The target is a DinB-like domain-containing protein from Actinomycetes.

Target sequence: MSNDLTRRLAEQLDWHWAHQLRPRLAGLTDDEYFWEPVPDCWTVHRDGTVDFAYPPPTPEPVTTIAWRLAHLIVGVLGARTHSHFGGPPADYGTWNYALDAESALAQLDEAYAGWITGVRGLDDADLTKPCGPAEGPYAAEPMTALVLHINREMIHHGAEIALLRDLFAHTKEN

Starting minibinder sequence: QELTTFQKLVIILFALGKAVKRAKYENPGNEKVQKIGEELEKLISEAHEKAKEKYAKEDSWLWAR

Here is the predicted structure of the unmutated complex.
Amino acid sequence: MSNDLTRRLAEQLDWHWAHQLRPRLAGLTDDEYFWEPVPDCWTVHRDGTVDFAYPPPTPEPVTTIAWRLAHLIVGVLGARTHSHFGGPPADYGTWNYALDAESALAQLDEAYAGWITGVRGLDDADLTKPCGPAEGPYAAEPMTALVLHINREMIHHGAEIALLRDLFAHTKEN
Amino acid sequence: QELTTFQKLVIILFALGKAVKRAKYENPGNEKVQKIGEELEKLISEAHEKAKEKYAKEDSWLWAR
Repeated sequence: MSNDLTRRLAEQLDWHWAHQLRPRLAGLTDDEYFWEPVPDCWTVHRDGTVDFAYPPPTPEPVTTIAWRLAHLIVGVLGARTHSHFGGPPADYGTWNYALDAESALAQLDEAYAGWITGVRGLDDADLTKPCGPAEGPYAAEPMTALVLHINREMIHHGAEIALLRDLFAHTKEN
Repeated sequence: QELTTFQKLVIILFALGKAVKRAKYENPGNEKVQKIGEELEKLISEAHEKAKEKYAKEDSWLWAR
């Protein structure tokens, strides 16, 4: 049986990764990684901690590229790869946050590879099954919905990161 | 608005993880602090997994931003 839907879902994400998100990160510097365009950004700190609040402040904080990459690495890709495909554990409290851009990109590449490999291992029948208790209130949603959610998160936050990088390049104060 | 049980547990586990990371950062040459810190991070991660299994149904933030 062709796995036409599974293939198309994986191709949407992998095309964006290969042609948009990942190339836009080429040569990312530590200055870009930690840049705070406004005061009081959420970021990764030198002591290895990350900013977090429940509920988040209002208005929601601007973040550094470091923080956004950590969100993709841990919350979007890593935790879900662990839950659904057997990848290593990932959670915001204990993650070994990267303190330089090169290390963060290595973590991102590894997290992405784990996720996309897992998705490519699904068949179309798997896509109709509930995504399960790791997804909390969304446990009854089909696996298709989870895959679409992850695609949306990667595209959405990838665009955010790309904009931060463009702003850095065009801001006289760097 | 009142936090759910899961949200309260996440806040506790996050605060504990943060404390461990700071202790390790402040004691980089102390092998005992590094080893105990790693053990604690592992236990905190395991507790997070158990909290998800029991209480994540309450976490509407999971698919929000």

All structures and binding outcomes here are computed predictions, not laboratory measurements.

What do I44Q and A56G do to binding? They are predicted to weaken it, so the starting design remains the baseline. In the binder's second helix, Gln44 rests against target Thr94 as Ile44 does, while Gly56 loses alanine's faint contact with target Pro133. These small changes don't clearly explain the result, though glycine may make the helix less stable.

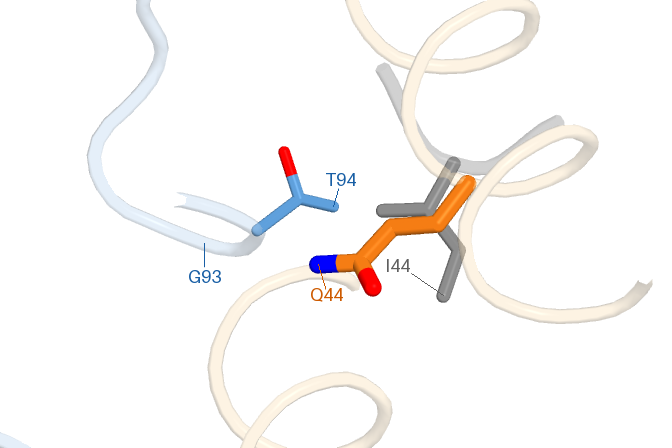
I44Q near target Gly93 and Thr94, with the old side chain in gray, the new one in orange and target residues in blue. These views use one predicted model apiece and draw its polar contacts as dashes; the text follows the consensus of the predictions, so the two can differ.

Would I regret ordering a design with K21R, R22P and I44K? Probably: predicted binding gets far worse. In the baseline's first helix, Lys21 hydrogen-bonds to the backbone of target Thr94 and Trp95, and Arg22 forms a salt bridge with target Asp47. The mutant cannot be placed reliably, so its contacts are unknown. A helix-breaking proline is a plausible culprit, but the other mutations may contribute.

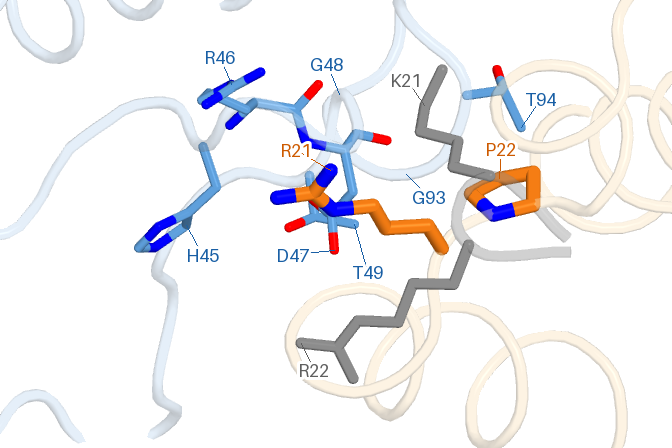
K21R and R22P laid onto the baseline's pose, near target Asp47, Thr49 and Thr94.

What consequence do A56T and S60R have for binding? It is predicted to become weaker, and neither is kept. Binder Ala56 and Ser60 skim the target loop around Pro137. After mutation, Thr56 only grazes target Gly136, and Arg60, in the binder's tail, finds no lasting partner. The whole binder shifts, perhaps to accommodate the larger side chains.

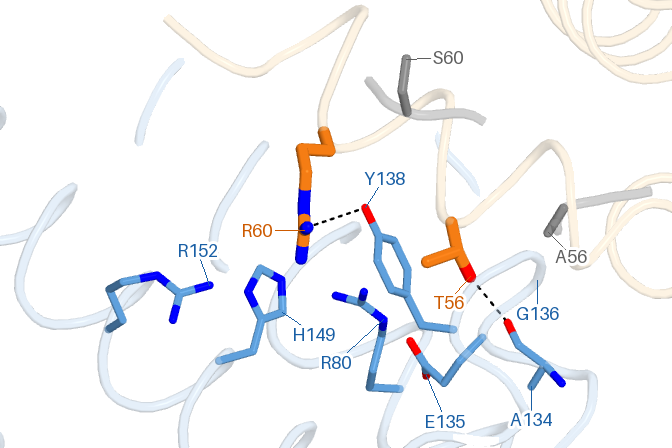
S60R and A56T near target Glu135, Gly136 and Tyr138, with the old binder laid onto the new pose.

What happens when the binder carries K18L and W63Q? Modelled binding deteriorates sharply. Leu18 keeps the first helix's contact with target Thr49. In the tail, however, Trp63 hydrogen-bonds to target Glu135 and nestles against Tyr138, Ala145, Leu146 and His149, and Gln63 holds on to none of them. Losing the large ring from this partly hydrophobic patch is the likelier cause.

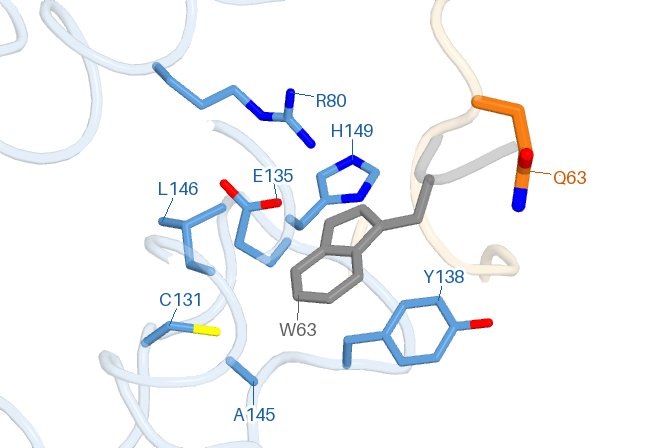
W63Q with target Glu135, Tyr138, Ala145, Leu146 and His149.

Will the target be bound less tightly after Y25D and L62S? Yes, far less tightly in the prediction. Binder Tyr25 lies against target Arg46 and Asp47, and the tail's Leu62 against target Glu135, while the mutant has no dependable placement to compare. Both mutations remove packing surface, and an aspartate might also be repelled by Asp47.

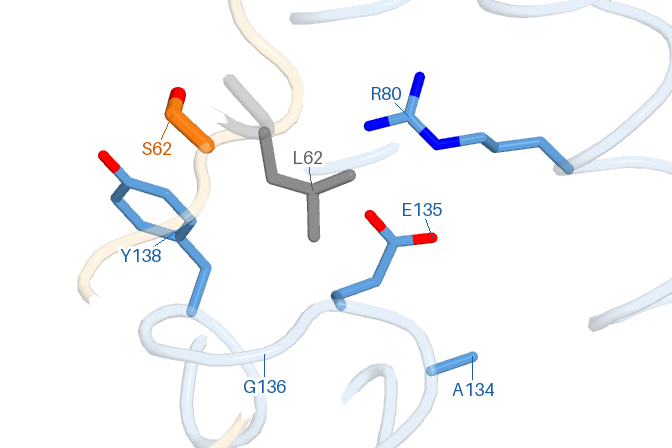
L62S laid onto the baseline's pose, near target Arg80, Glu135 and Tyr138.

Do K52R and R65H tend to improve or spoil binding? They seem to do neither in the prediction, so the baseline stays. Binder position 52 still only brushes the target near Ala134. At the tail's tip, His65 replaces arginine's glancing contacts with hydrogen bonds to target Glu60 and, through its own backbone, His71. Extra hydrogen bonds need not add up to a gain.

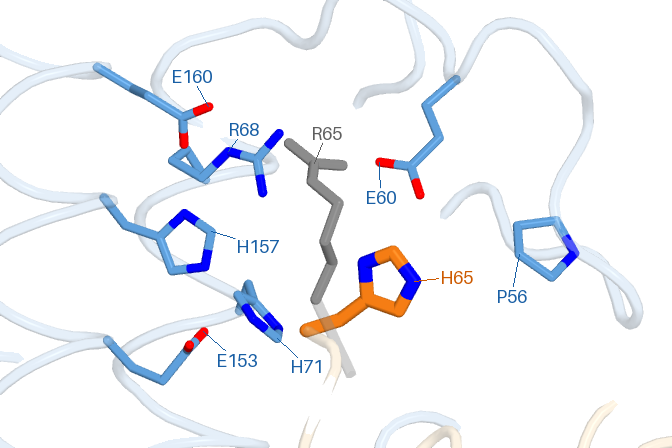
R65H among target Glu60, His71, Glu153 and His157.

What do E41M and A56T do to binding? They weaken it in the model. Both second-helix positions keep their partners, with Met41 against target Thr94 and Thr56 just reaching the loop around target Gly136. Elsewhere, binder Lys21 trades its hydrogen bond to the backbone of target Thr94 for one to Gly48. A56T has now appeared in two weaker designs, though never alone.

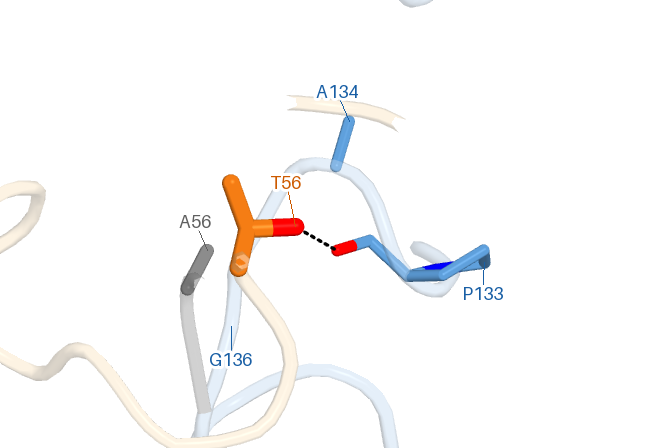
A56T beside target Pro133, Ala134 and Gly136.

Are E49K and K57W mutations I'd regret ordering? Probably, as computed binding gets worse. In the second helix, Lys49 stays at the fringe of target His82, while Trp57 settles against target Glu135 and Gly136, on a loop that lysine hardly reaches. Binder Trp63, meanwhile, loses its hydrogen bond to Glu135 and its contact with target Ala145. The new ring may be disturbing the existing one.

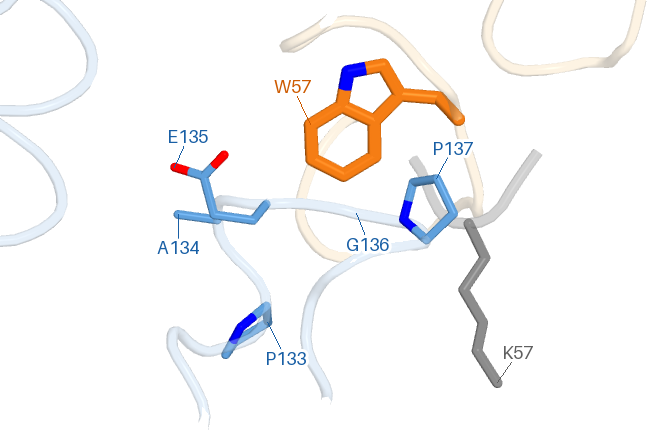
K57W near target Glu135, Gly136 and Pro137, with the old binder laid onto the new pose.

What consequence do Q7D and R22K have for binding? Essentially none is predicted, and the baseline stands. In the first helix, Lys22 preserves the salt bridge to target Asp47 and adds contact with Thr49, while Asp7 largely lets go of target Tyr54. Binder Trp63 also loses its hydrogen bond to target Glu135, which suggests that this bond is dispensable.

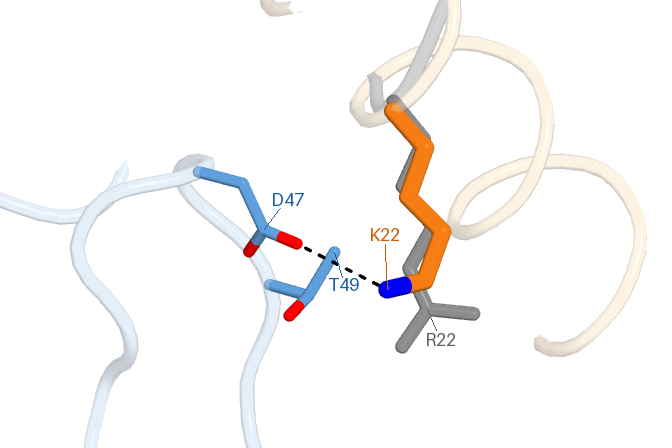
R22K with target Asp47 and Thr49.

What happens when the binder carries I44Q, K57N and W63N? Binding is expected to deteriorate greatly. Gln44 and Asn57 leave their second-helix contacts much as they are, but Asn63 loses tryptophan's hold on the target. Binder Trp61 moves from target Tyr54 to the vacated Tyr138 and His149, apparently without making up the loss.

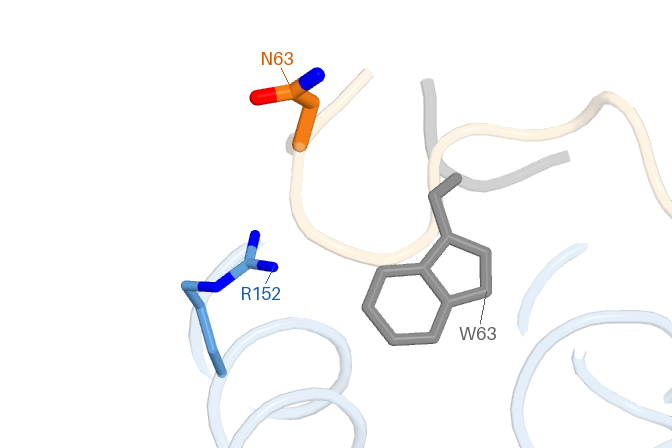
W63N and target Arg152, with the old binder laid onto the new pose.

Will the target be bound less tightly after R22Y and R65K? Yes, much less tightly according to the model, which finds no trustworthy arrangement for the pair. Tyrosine cannot reproduce binder Arg22's salt bridge with target Asp47, whereas Lys65 keeps the charge of a loosely engaged tail residue. Since the design with Lys22 holds steady, losing that position's positive charge is the stronger suspect.

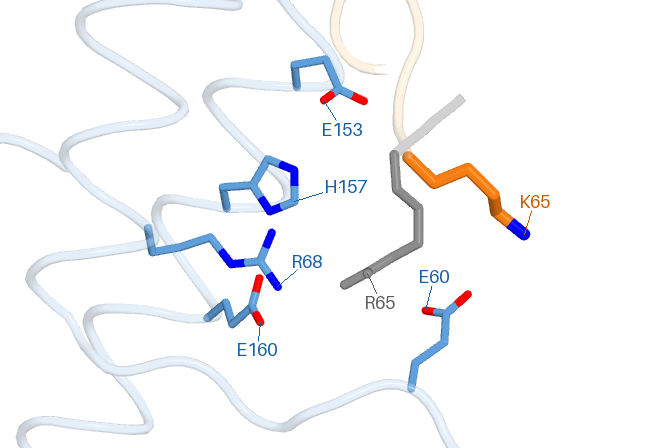
R65K near target Glu60, Glu153 and His157.

Do Q7L, Y25N and W61L tend to improve or spoil binding? They are predicted to spoil it badly. In the baseline, Gln7 and Trp61 both lean on target Tyr54, and Tyr25 lies along target Arg46 and Asp47. The mutant's position is too uncertain to read contacts from, but removing aromatic rings from separate parts of the interface could account for the decline.

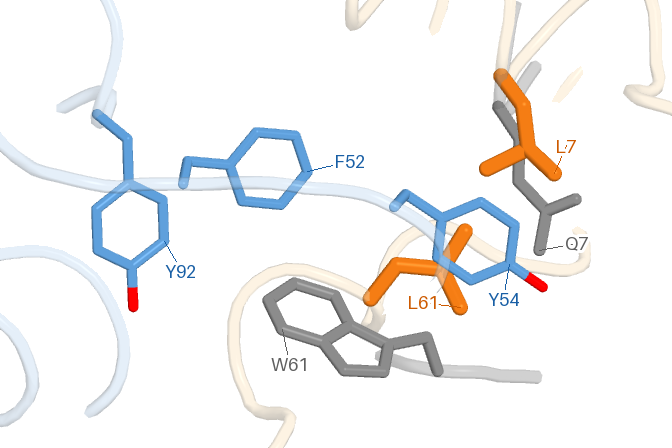
W61L and Q7L with target Phe52, Tyr54 and Tyr92.

What do V10M, E53L and L62F do to binding? They strengthen predicted binding, and this design becomes the baseline. In the first helix, Met10 reaches target Tyr54, where valine meets Phe52. In the second, Leu53 covers target Pro133 and Ala134, whereas glutamate has no stable partner. The tail's Phe62 keeps leucine's contact with target Glu135 and adds Pro137 and Tyr138. Broader hydrophobic contact probably helps, though no single mutation can take the credit.

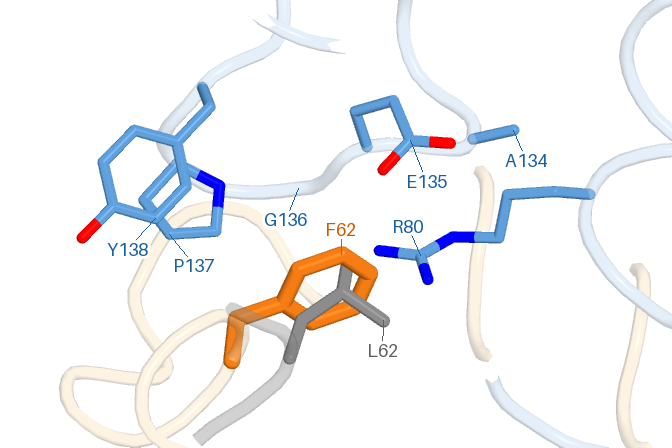
L62F beside target Glu135, Pro137 and Tyr138.

Would I regret ordering E49D and K52V? No, they improve modelled binding, and both join the baseline. In the second helix, the shorter Asp49 turns a marginal contact with target His82 into a hydrogen bond. Val52 gives up the hydrogen bond that Lys52 makes to target Ser83 in the preceding baseline, but stays against Ala134. Compact side chains may fit this stretch better.

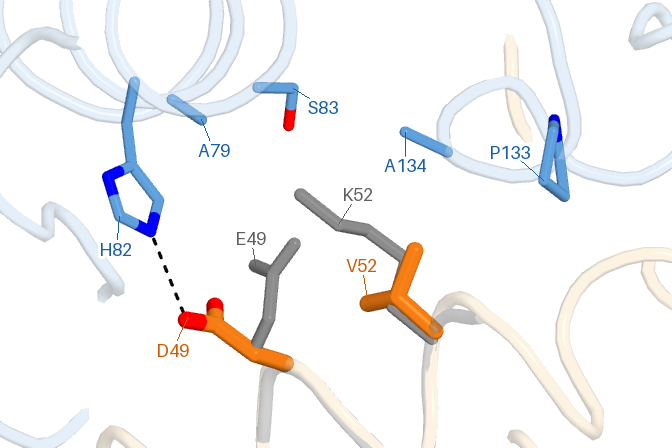
K52V and E49D with target His82, Ser83 and Ala134.

What consequence do F6P, I11L and F14L have for binding? It becomes far weaker in the prediction, so none is kept. Binder Phe14 spans target Val50, Phe52, Tyr92 and Gly93, while the smaller Leu14 reaches only Phe52 and Tyr92. Binder position 11 switches from target Tyr54 to Phe52. Position 6 has no persistent contact either way, but proline could distort the first helix and compound the lost packing.

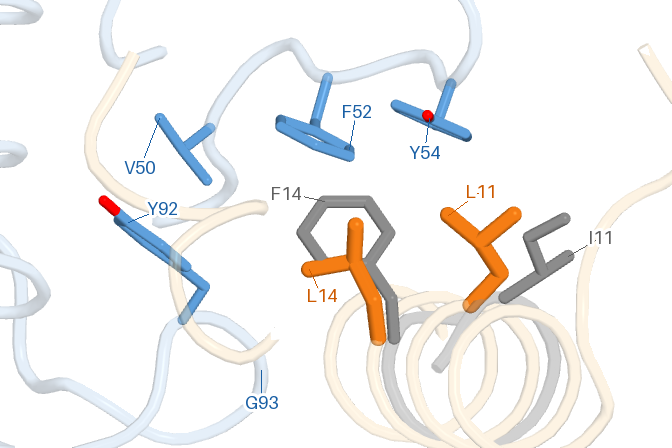
F14L and I11L among target Val50, Phe52, Tyr54, Tyr92 and Gly93.

What happens when the binder carries G17A and S60P? Binding is predicted to improve, and both mutations enter the baseline. Gly17 scarcely reaches target Gly93, but alanine's methyl group sits against both Gly93 and Thr94, and it may also steady the first helix. Pro60, like serine, only skims the target near Tyr138, so any benefit there may come from stiffening the tail.

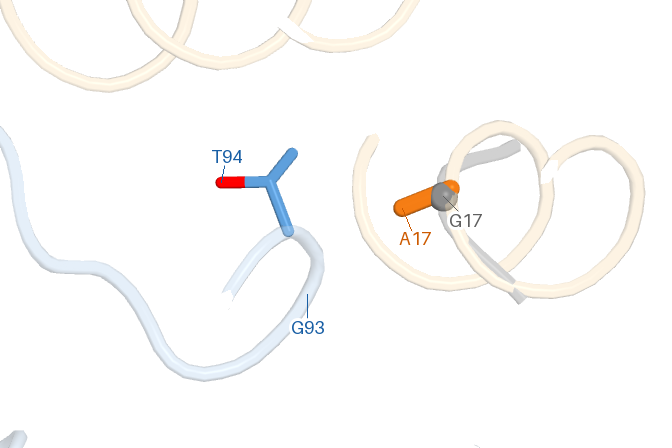
G17A next to target Gly93 and Thr94.

Will the target be bound less tightly after D59R and W63Y? Yes, computed binding is far weaker, and the baseline stays. In the tail, Arg59 replaces a weakly engaged aspartate and hydrogen-bonds to the backbone of target Ala134, but brings its positive charge close to target Arg80. Tyr63 keeps none of tryptophan's contacts, and binder Phe62 slips off target Glu135 and Pro137. Repulsion and the changed ring may both contribute.

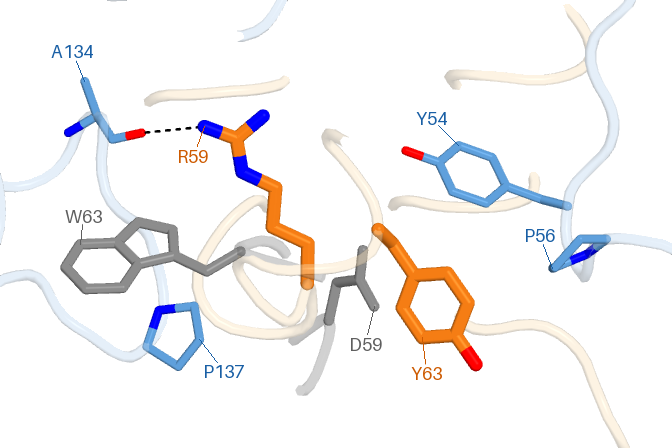
W63Y and D59R near target Tyr54, Pro56, Ala134 and Pro137, with the old binder laid onto the new pose.

The best design overall carries V10M, G17A, E49D, K52V, E53L, S60P and L62F. It is predicted to bind far better than the starting design, with a confidently modelled interface.

Final sequence: QELTTFQKLMIILFALAKAVKRAKYENPGNEKVQKIGEELEKLISEAHDKAVLKYAKEDPWFWAR

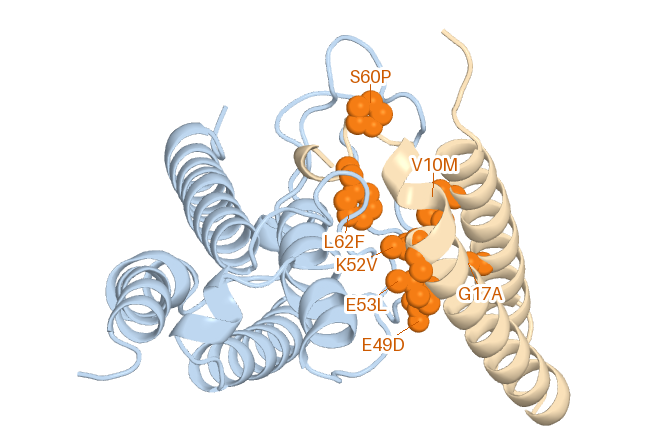
The final complex, with the target in pale blue, the binder in pale orange and side chains that differ from the start as orange spheres.

Against this target, the predictions favor an aromatic tail. Binder Trp63 lies against target Tyr138, Ala145, Leu146 and His149, with binder Phe62 alongside on target Glu135 and Pro137. Every design that replaces the tryptophan, even with tyrosine, fares far worse, although each also carries other changes.

On the binder's first helix, they favor a large ring at 14 for target Phe52 and Tyr92, hydrophobic side chains at 10 and 11 for Tyr54, and alanine at 17 for Gly93 and Thr94. The best design also keeps Lys21 bonded to the target backbone, a positive charge at 22 facing target Asp47, and Tyr25 against target Arg46. On the second helix, they favor a short hydrogen-bonding residue at 49 for target His82 and nonpolar residues at 52 and 53 for the target's Pro133 and Ala134 patch.

The predictions argue against prolines in the first helix, although one is accommodated in the tail. They also caution against shrinking the interface aromatics, replacing binder Ala56 with glycine or threonine, and placing a positive charge near target Arg80. Because the mutations come in groups, each of these preferences is an inference.